The target is a DUF4440 domain-containing protein from Actinomycetes.

Target sequence: MADEAGAHPESQGRDHESDHARLTAAAADWAAAIVSDDSERIARFMADDWVMVSATGVSSREQFLSYVRSGDLTHSAMDLVGPPRIRVYGDTAVFTGRVTNTAHYRGSRFDADEWTTDVFMRRDGRWLCVLSHITAAAPD

Starting nanobody, numbered sequentially along the chain: EVQLVESGGGLVQPGRSLTLSCAASGFTGSPPYTGWYRQAPGKQRELVAAIFIGYTHVADSVKGRFTISRDNAKNSIYLQMNSLRPEDTALYYCAAQPDGGEPLYWGQGTQVTVSS

Predicted complex (target, then binder):
Amino acid sequence: MADEAGAHPESQGRDHESDHARLTAAAADWAAAIVSDDSERIARFMADDWVMVSATGVSSREQFLSYVRSGDLTHSAMDLVGPPRIRVYGDTAVFTGRVTNTAHYRGSRFDADEWTTDVFMRRDGRWLCVLSHITAAAPD
Amino acid sequence: EVQLVESGGGLVQPGRSLTLSCAASGFTGSPPYTGWYRQAPGKQRELVAAIFIGYTHVADSVKGRFTISRDNAKNSIYLQMNSLRPEDTALYYCAAQPDGGEPLYWGQGTQVTVSS
Repeated sequence: MADEAGAHPESQGRDHESDHARLTAAAADWAAAIVSDDSERIARFMADDWVMVSATGVSSREQFLSYVRSGDLTHSAMDLVGPPRIRVYGDTAVFTGRVTNTAHYRGSRFDADEWTTDVFMRRDGRWLCVLSHITAAAPD
Repeated sequence: EVQLVESGGGLVQPGRSLTLSCAASGFTGSPPYTGWYRQAPGKQRELVAAIFIGYTHVADSVKGRFTISRDNAKNSIYLQMNSLRPEDTALYYCAAQPDGGEPLYWGQGTQVTVSS
């Protein structure tokens, strides 16, 4: 879209603000999809080659989605704590935020408080996540 | 063949510490879910602590006393048990799940007995 006085000459500054808004909305919509436990809805935010990097190593898109699809993993809450740090480099963006969530694995409750970095790439007008990296937030 | 082998169990006095180890082999890469479970006589098996895709969980009954950790280079999972109590007496099992929907893989268990 190009709203606004179809002003294309100054769209760079507005494109960055629009990209921040789009990335913020994408992250929020992805979190909502995760809390819905709908694996197809969740997958729409993830590039085909998405991976998650964590203390357990590298987990593939299919591994993650298999946990959701099977019902072994569910989330009842996922919240961004404070404002994210967003940097846009053309068609690549880095979105870093502190995220708390409540997950259940086969009935057991897991609460997490993590610094999460998501790398997004713009594909066909949409921001898709290609990599998520999580690290536990320091206690108190 | 996938294998999980626990070690480090034994008889200890209340208030002491023990470290359990679980060596994992035969998995393609590191399983996203690994955990420690225990089963006391007459009770159902219960989750003690787990690591899942960067999440860690410790059951309320052992929070502040037990810590789970993982060494991916050695494919090993550890349970550090501090301030042991008689009610921690149980057969302790290591478990892992490489993909959702698959059954958990289990070790044979290692006995921990806490008594005077």

All structures and binding changes here are a model's predictions for each mutant, not measurements.

The first mutant is F52Y in the binder's CDR2, where phenylalanine rests against target Y67, L73, Y105 and F110. The calculation disfavors it relative to the starting design, which serves as the reference. Tyrosine loses the contact with target Y67, and its added hydroxyl probably suits this largely hydrophobic patch poorly.

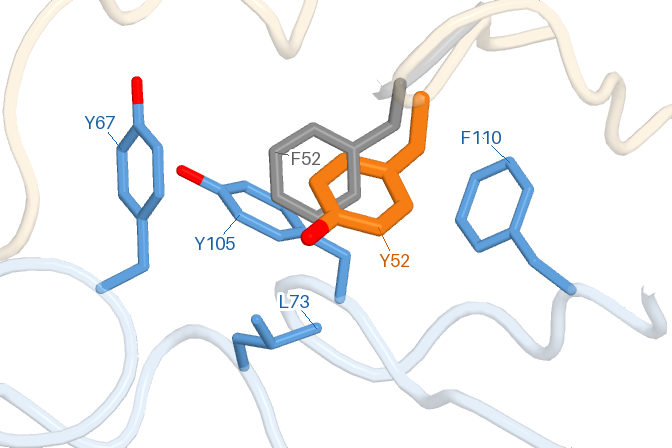
F52Y beside target Y67, L73, Y105 and F110, with the old side chain gray, the new one orange and target residues blue. Here and below, any dashes link polar atoms that lie close in one sampled model; only those that persist from model to model count as bonds in the text.

P32I replaces a CDR1 proline that lies against target Y67. This mutant is disfavored. Isoleucine also reaches target S59, Q63 and F64, but binder F52 loses touch with target Y67. The wider contact may not make up for losing proline's restraint on the loop.

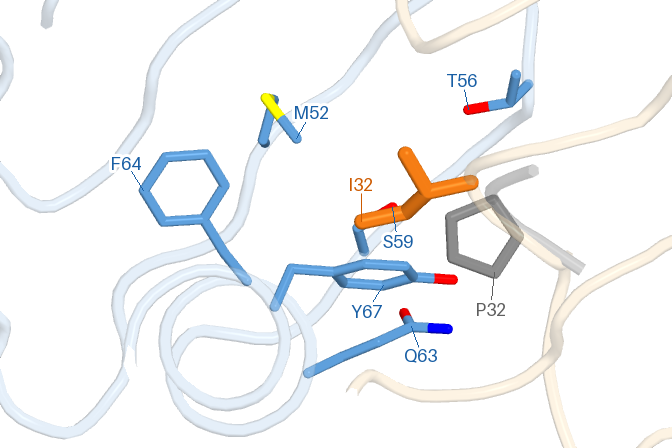
P32I with target S59, Q63, F64 and Y67.

F52I puts a branched aliphatic side chain where phenylalanine meets target Y67, L73, Y105 and F110. The calculation favors it, and it becomes the reference. Isoleucine gives up target L73 but keeps the aromatic partners, while binder Y33 settles against target Y67. A smaller nonpolar residue may let its neighbors fit more closely.

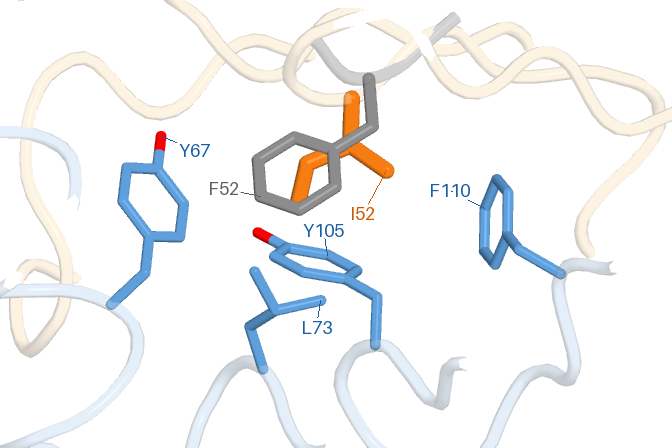
F52I among target Y67, L73, Y105 and F110.

Y33A+L104P alters a CDR1 tyrosine that contacts target Y67 and Y105, and a CDR3 leucine that touches target R106. The pair is strongly disfavored. The binder shifts, with A33 retaining only target Y105 and P104 finding no stable partner. Either the missing ring or the backbone constraint of proline could be responsible.

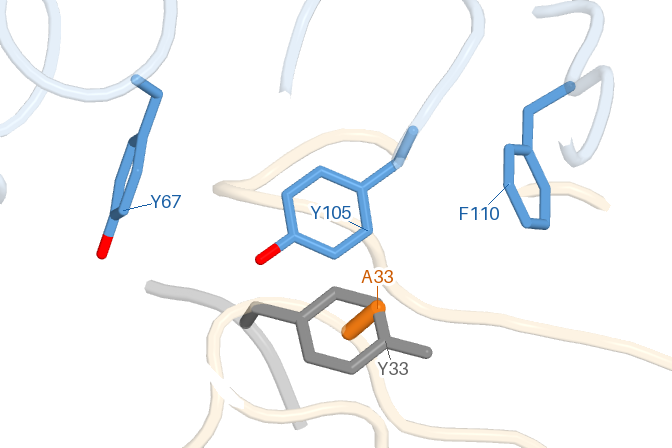
Y33A near target Y67, Y105 and F110.

In CDR3, G101M+P103S replaces a glycine whose backbone hydrogen-bonds to target S70 and D72, and a proline that grazes target R106. The calculation strongly disfavors this mutant. It cannot place the binder reliably, so there are no trustworthy contacts to explain the result.

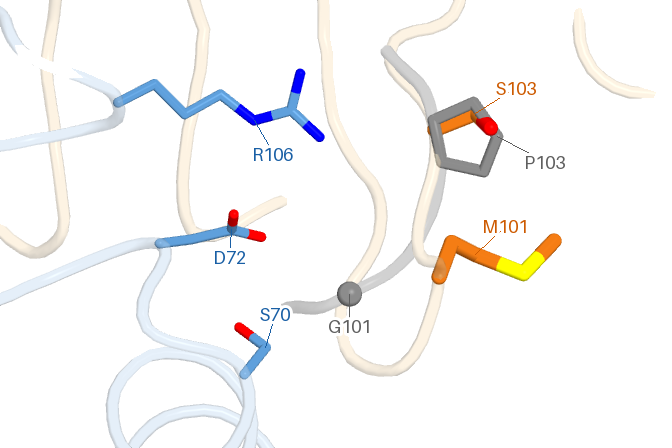
G101M+P103S laid onto the reference pose, near target S70, D72 and R106.

D99Y changes a CDR3 aspartate that only brushes target Q63, S66 and Y67. It is favored and joins F52I in the reference. Tyrosine lies along target E62, Q63 and S66. Covering more of this helix may help, as may removing a negative charge near the target's E62.

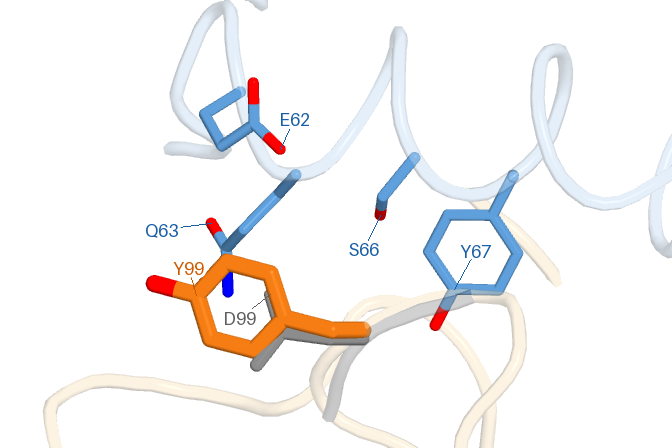
D99Y alongside target E62, Q63, S66 and Y67.

P32S puts a small polar residue in place of the CDR1 proline, which now touches target Q63 and Y67. The calculation disfavors the change. Serine hydrogen-bonds to target Q63 and still meets Y67, but binder Y55 loses its bond to target N101. As with isoleucine, added flexibility may outweigh a new contact.

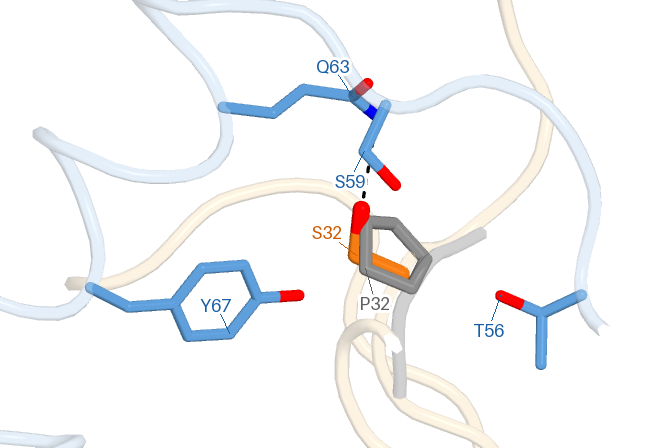
P32S with target T56, S59, Q63 and Y67.

Next, L104P alone replaces the CDR3 leucine that leans on target R106. It is strongly disfavored. Proline makes no lasting target contact and, lacking a backbone amide hydrogen, may disturb the base of the loop. This change could account for the earlier Y33A+L104P result, leaving the effect of Y33A unknown.

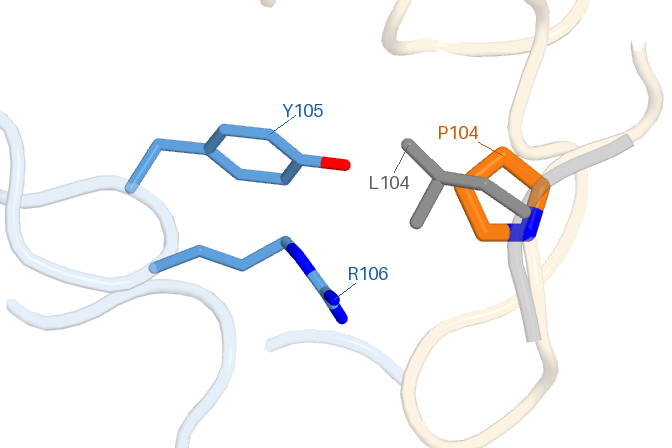
L104P near target Y105 and R106.

P98T+G101K changes two CDR3 residues that hydrogen-bond through their backbones, P98 to target Q63 and G101 to target S70 and D72. The combination is heavily disfavored by the calculation. Threonine loses its bond, whereas lysine keeps the glycine's bonds and also rests on target S70. An altered loop shape is plausible, but the blame cannot be divided.

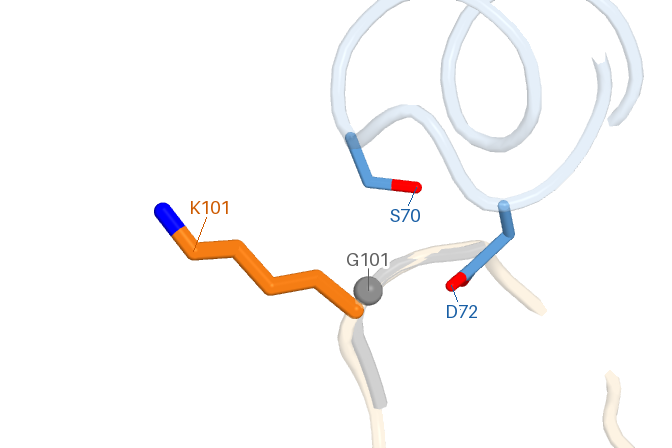
G101K beside target S70 and D72.

S30N lengthens a CDR1 side chain that makes only glancing contact with target T56. The calculation is essentially indifferent, and the reference keeps serine. Asparagine merely skims target T56 and Q63, which suggests a position too peripheral for this swap to matter.

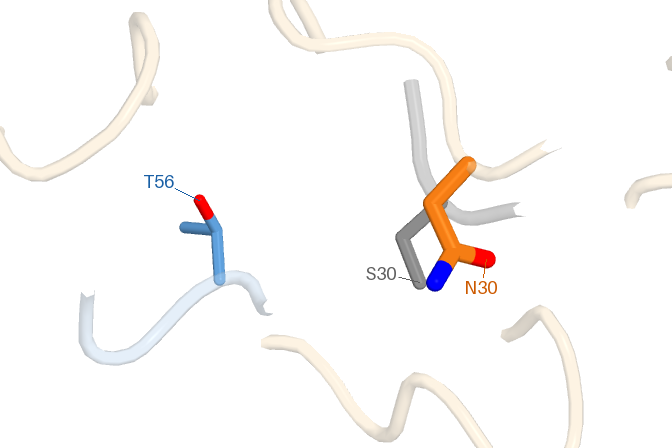
S30N near target T56.

G100T adds a branched side chain to the CDR3 glycine whose backbone hydrogen-bonds to target S66. This mutant is strongly disfavored. Threonine loses that bond and lies against target Y67, while binder Y33 loses both its packing and its backbone bond there. The side chain seems to intrude on an existing fit.

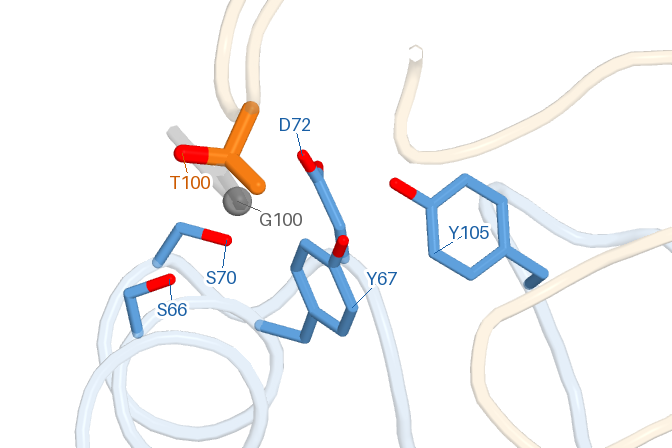
G100T with target S66, Y67, S70, D72 and Y105.

P32E+P98N replaces the CDR1 proline touching target Q63 and Y67, and the CDR3 proline whose backbone bonds to that same Q63. The calculation disfavors the pair. Both new residues hydrogen-bond to target Q63, and E32 also bonds to target S59. However, binder I53 loses target M52, and binder Y55 loses its bond to target N101 and its packing on F110. The polar gains may come at CDR2's expense.

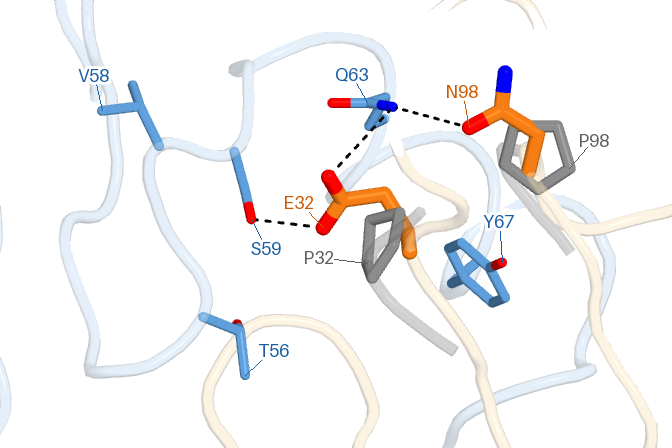
P32E+P98N near target S59, Q63 and Y67.

G100Y substitutes an aromatic residue for the glycine bonded to target S66. It is heavily disfavored. The ring meets target Q63 and Y67, but the backbone bond disappears, binder P32 leaves target Q63, and binder Y33 leaves target Y67. Tyrosine appears to compete with CDR1 for the same surface.

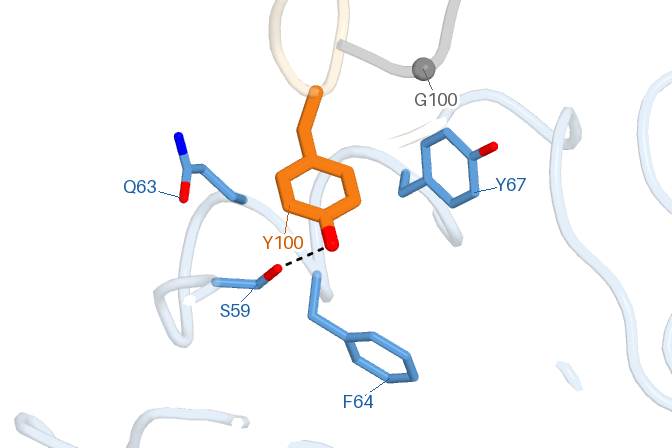
G100Y with target S59, Q63, F64 and Y67, the reference binder laid onto the mutant's pose.

G100A adds just a methyl group to that glycine beside target S66. The calculation strongly disfavors it. Alanine touches target S66 and Y67 without the backbone bond, and binder Y33 and I52 both part from target Y67. Since even this small addition is costly, the site probably needs glycine's minimal size or its unusual backbone angles.

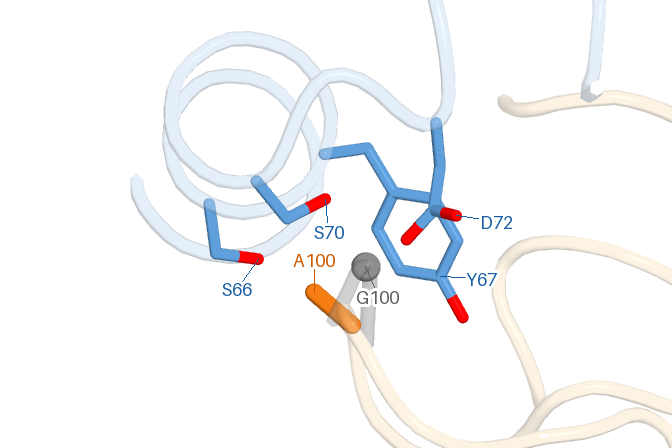
G100A beside target S66, Y67, S70 and D72.

In CDR2, I53L+G54S changes an isoleucine nestled against target M52 and F64, and a glycine lightly touching target S54, A55 and T56. The mutant is favored by the calculation, and both changes enter the reference. Leucine keeps the hydrophobic contacts and adds a backbone hydrogen bond to target T56. Serine touches target I134 and bonds to target E114, which binder Y55 no longer packs against. A hydroxyl suits a carboxylate partner, but either change could supply the benefit.

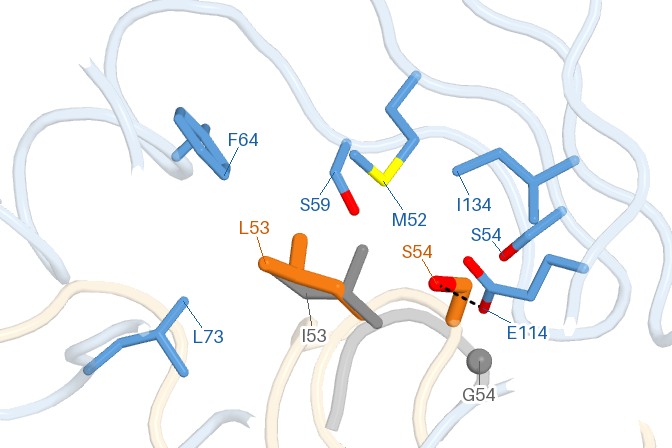
I53L+G54S among target M52, S54, F64, E114 and I134.

G100A is now made in the updated reference, again replacing the glycine bonded to target S66. It is disfavored, though less severely than before. Alanine contacts target S66 and Y67 but forfeits the bond, binder Y33 again loses target Y67, and binder S54 loses its bond to target E114. The preference for glycine seems to persist with the revised CDR2.

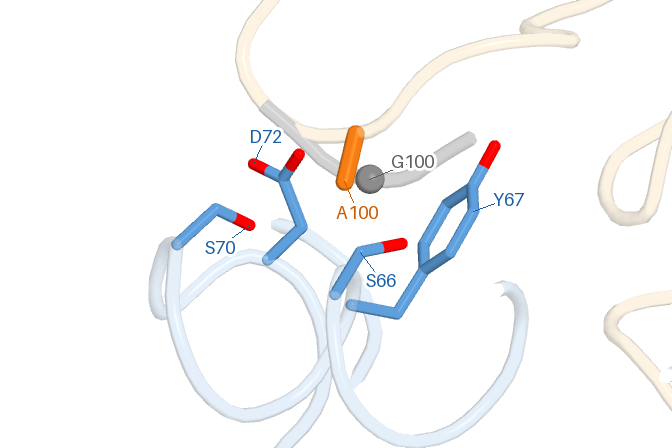
G100A in the updated reference, with target S66, Y67, S70 and D72.

L53T replaces the CDR2 leucine that contacts target M52 and F64 and bonds through its backbone to target T56. The calculation strongly disfavors this change. Threonine keeps target M52, loses F64 and moves its backbone bond to target S54. Binder H57 and N72 also lose their hydrogen bonds to the target backbone. A larger nonpolar side chain probably helps seat this whole region.

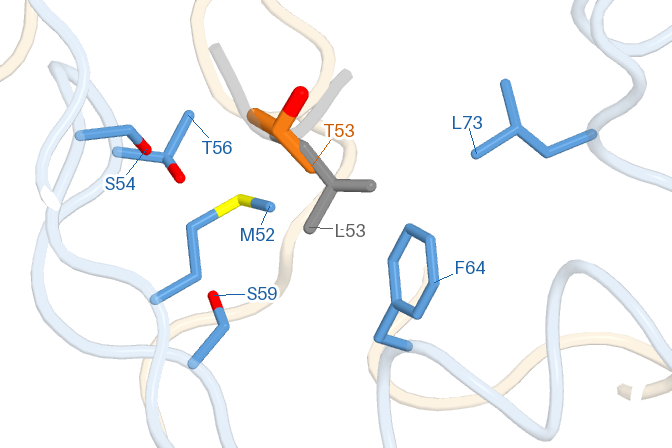
L53T with target M52, S54, T56 and F64.

Y99D restores the original aspartate where the CDR3 tyrosine covers target E62, Q63 and S66. It is neither favored nor disfavored, so tyrosine stays. Aspartate has only faint contact with the helix, and binder P98 loses its bond to target Q63. These losses do not explain the tie, although tyrosine may matter less once CDR2 has changed.

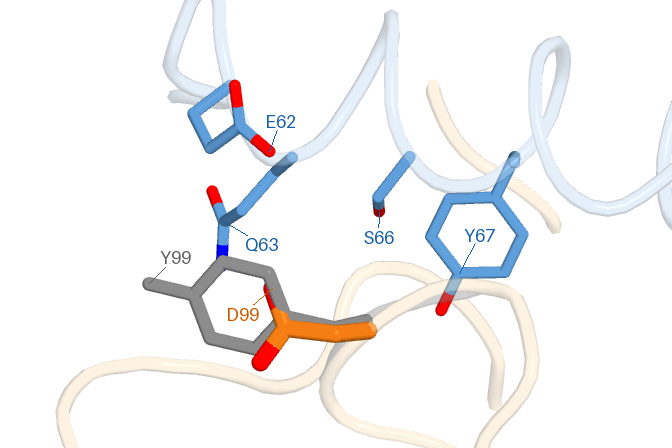
Y99D alongside target E62, Q63, S66 and Y67.

The best design overall carries F52I+I53L+G54S+D99Y. The calculation strongly favors it over the starting nanobody and predicts its interface with confidence.

Final sequence: EVQLVESGGGLVQPGRSLTLSCAASGFTGSPPYTGWYRQAPGKQRELVAAIILSYTHVADSVKGRFTISRDNAKNSIYLQMNSLRPEDTALYYCAAQPYGGEPLYWGQGTQVTVSS

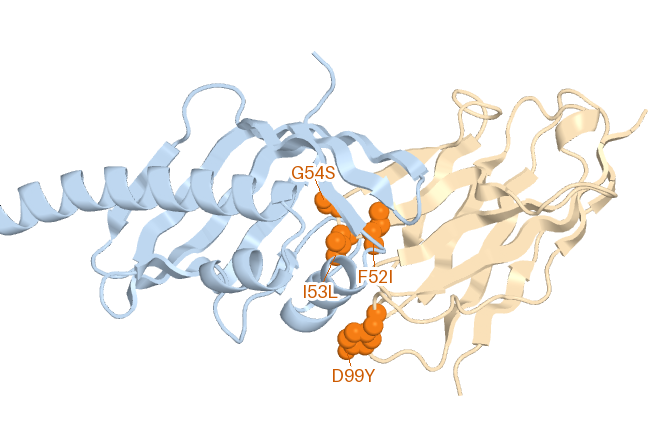
The final complex, with the target pale blue, the binder pale orange and the side chains changed by F52I+I53L+G54S+D99Y as orange spheres.

Against this target, the predictions favor a binder whose CDR2 supplies well-fitted hydrophobic side chains. Isoleucine is preferred to either aromatic residue at position 52, facing target Y67, Y105 and F110. Leucine at 53, against target M52 and F64, does well together with serine at 54, which bonds to target E114. Binder Y55 and H57 cover target F110, and binder Y33 and Q97 engage target Y67 and Y105, although none of these is tested alone.

Along the target helix from E62 to S70, the predictions favor preserving CDR3's backbone hydrogen bonds. That means glycine at binder position 100 and, on the weaker evidence of paired changes, proline at 98 and glycine at 101. Proline at 32 and leucine at 104 are also preferred, while tyrosine at 99 appears optional in the final design and position 30 tolerates asparagine. The changes to avoid are side chains at 100, threonine at 53, proline at 104, and those that gain a local contact while loosening the binder's predicted hold on target Y67 or N101.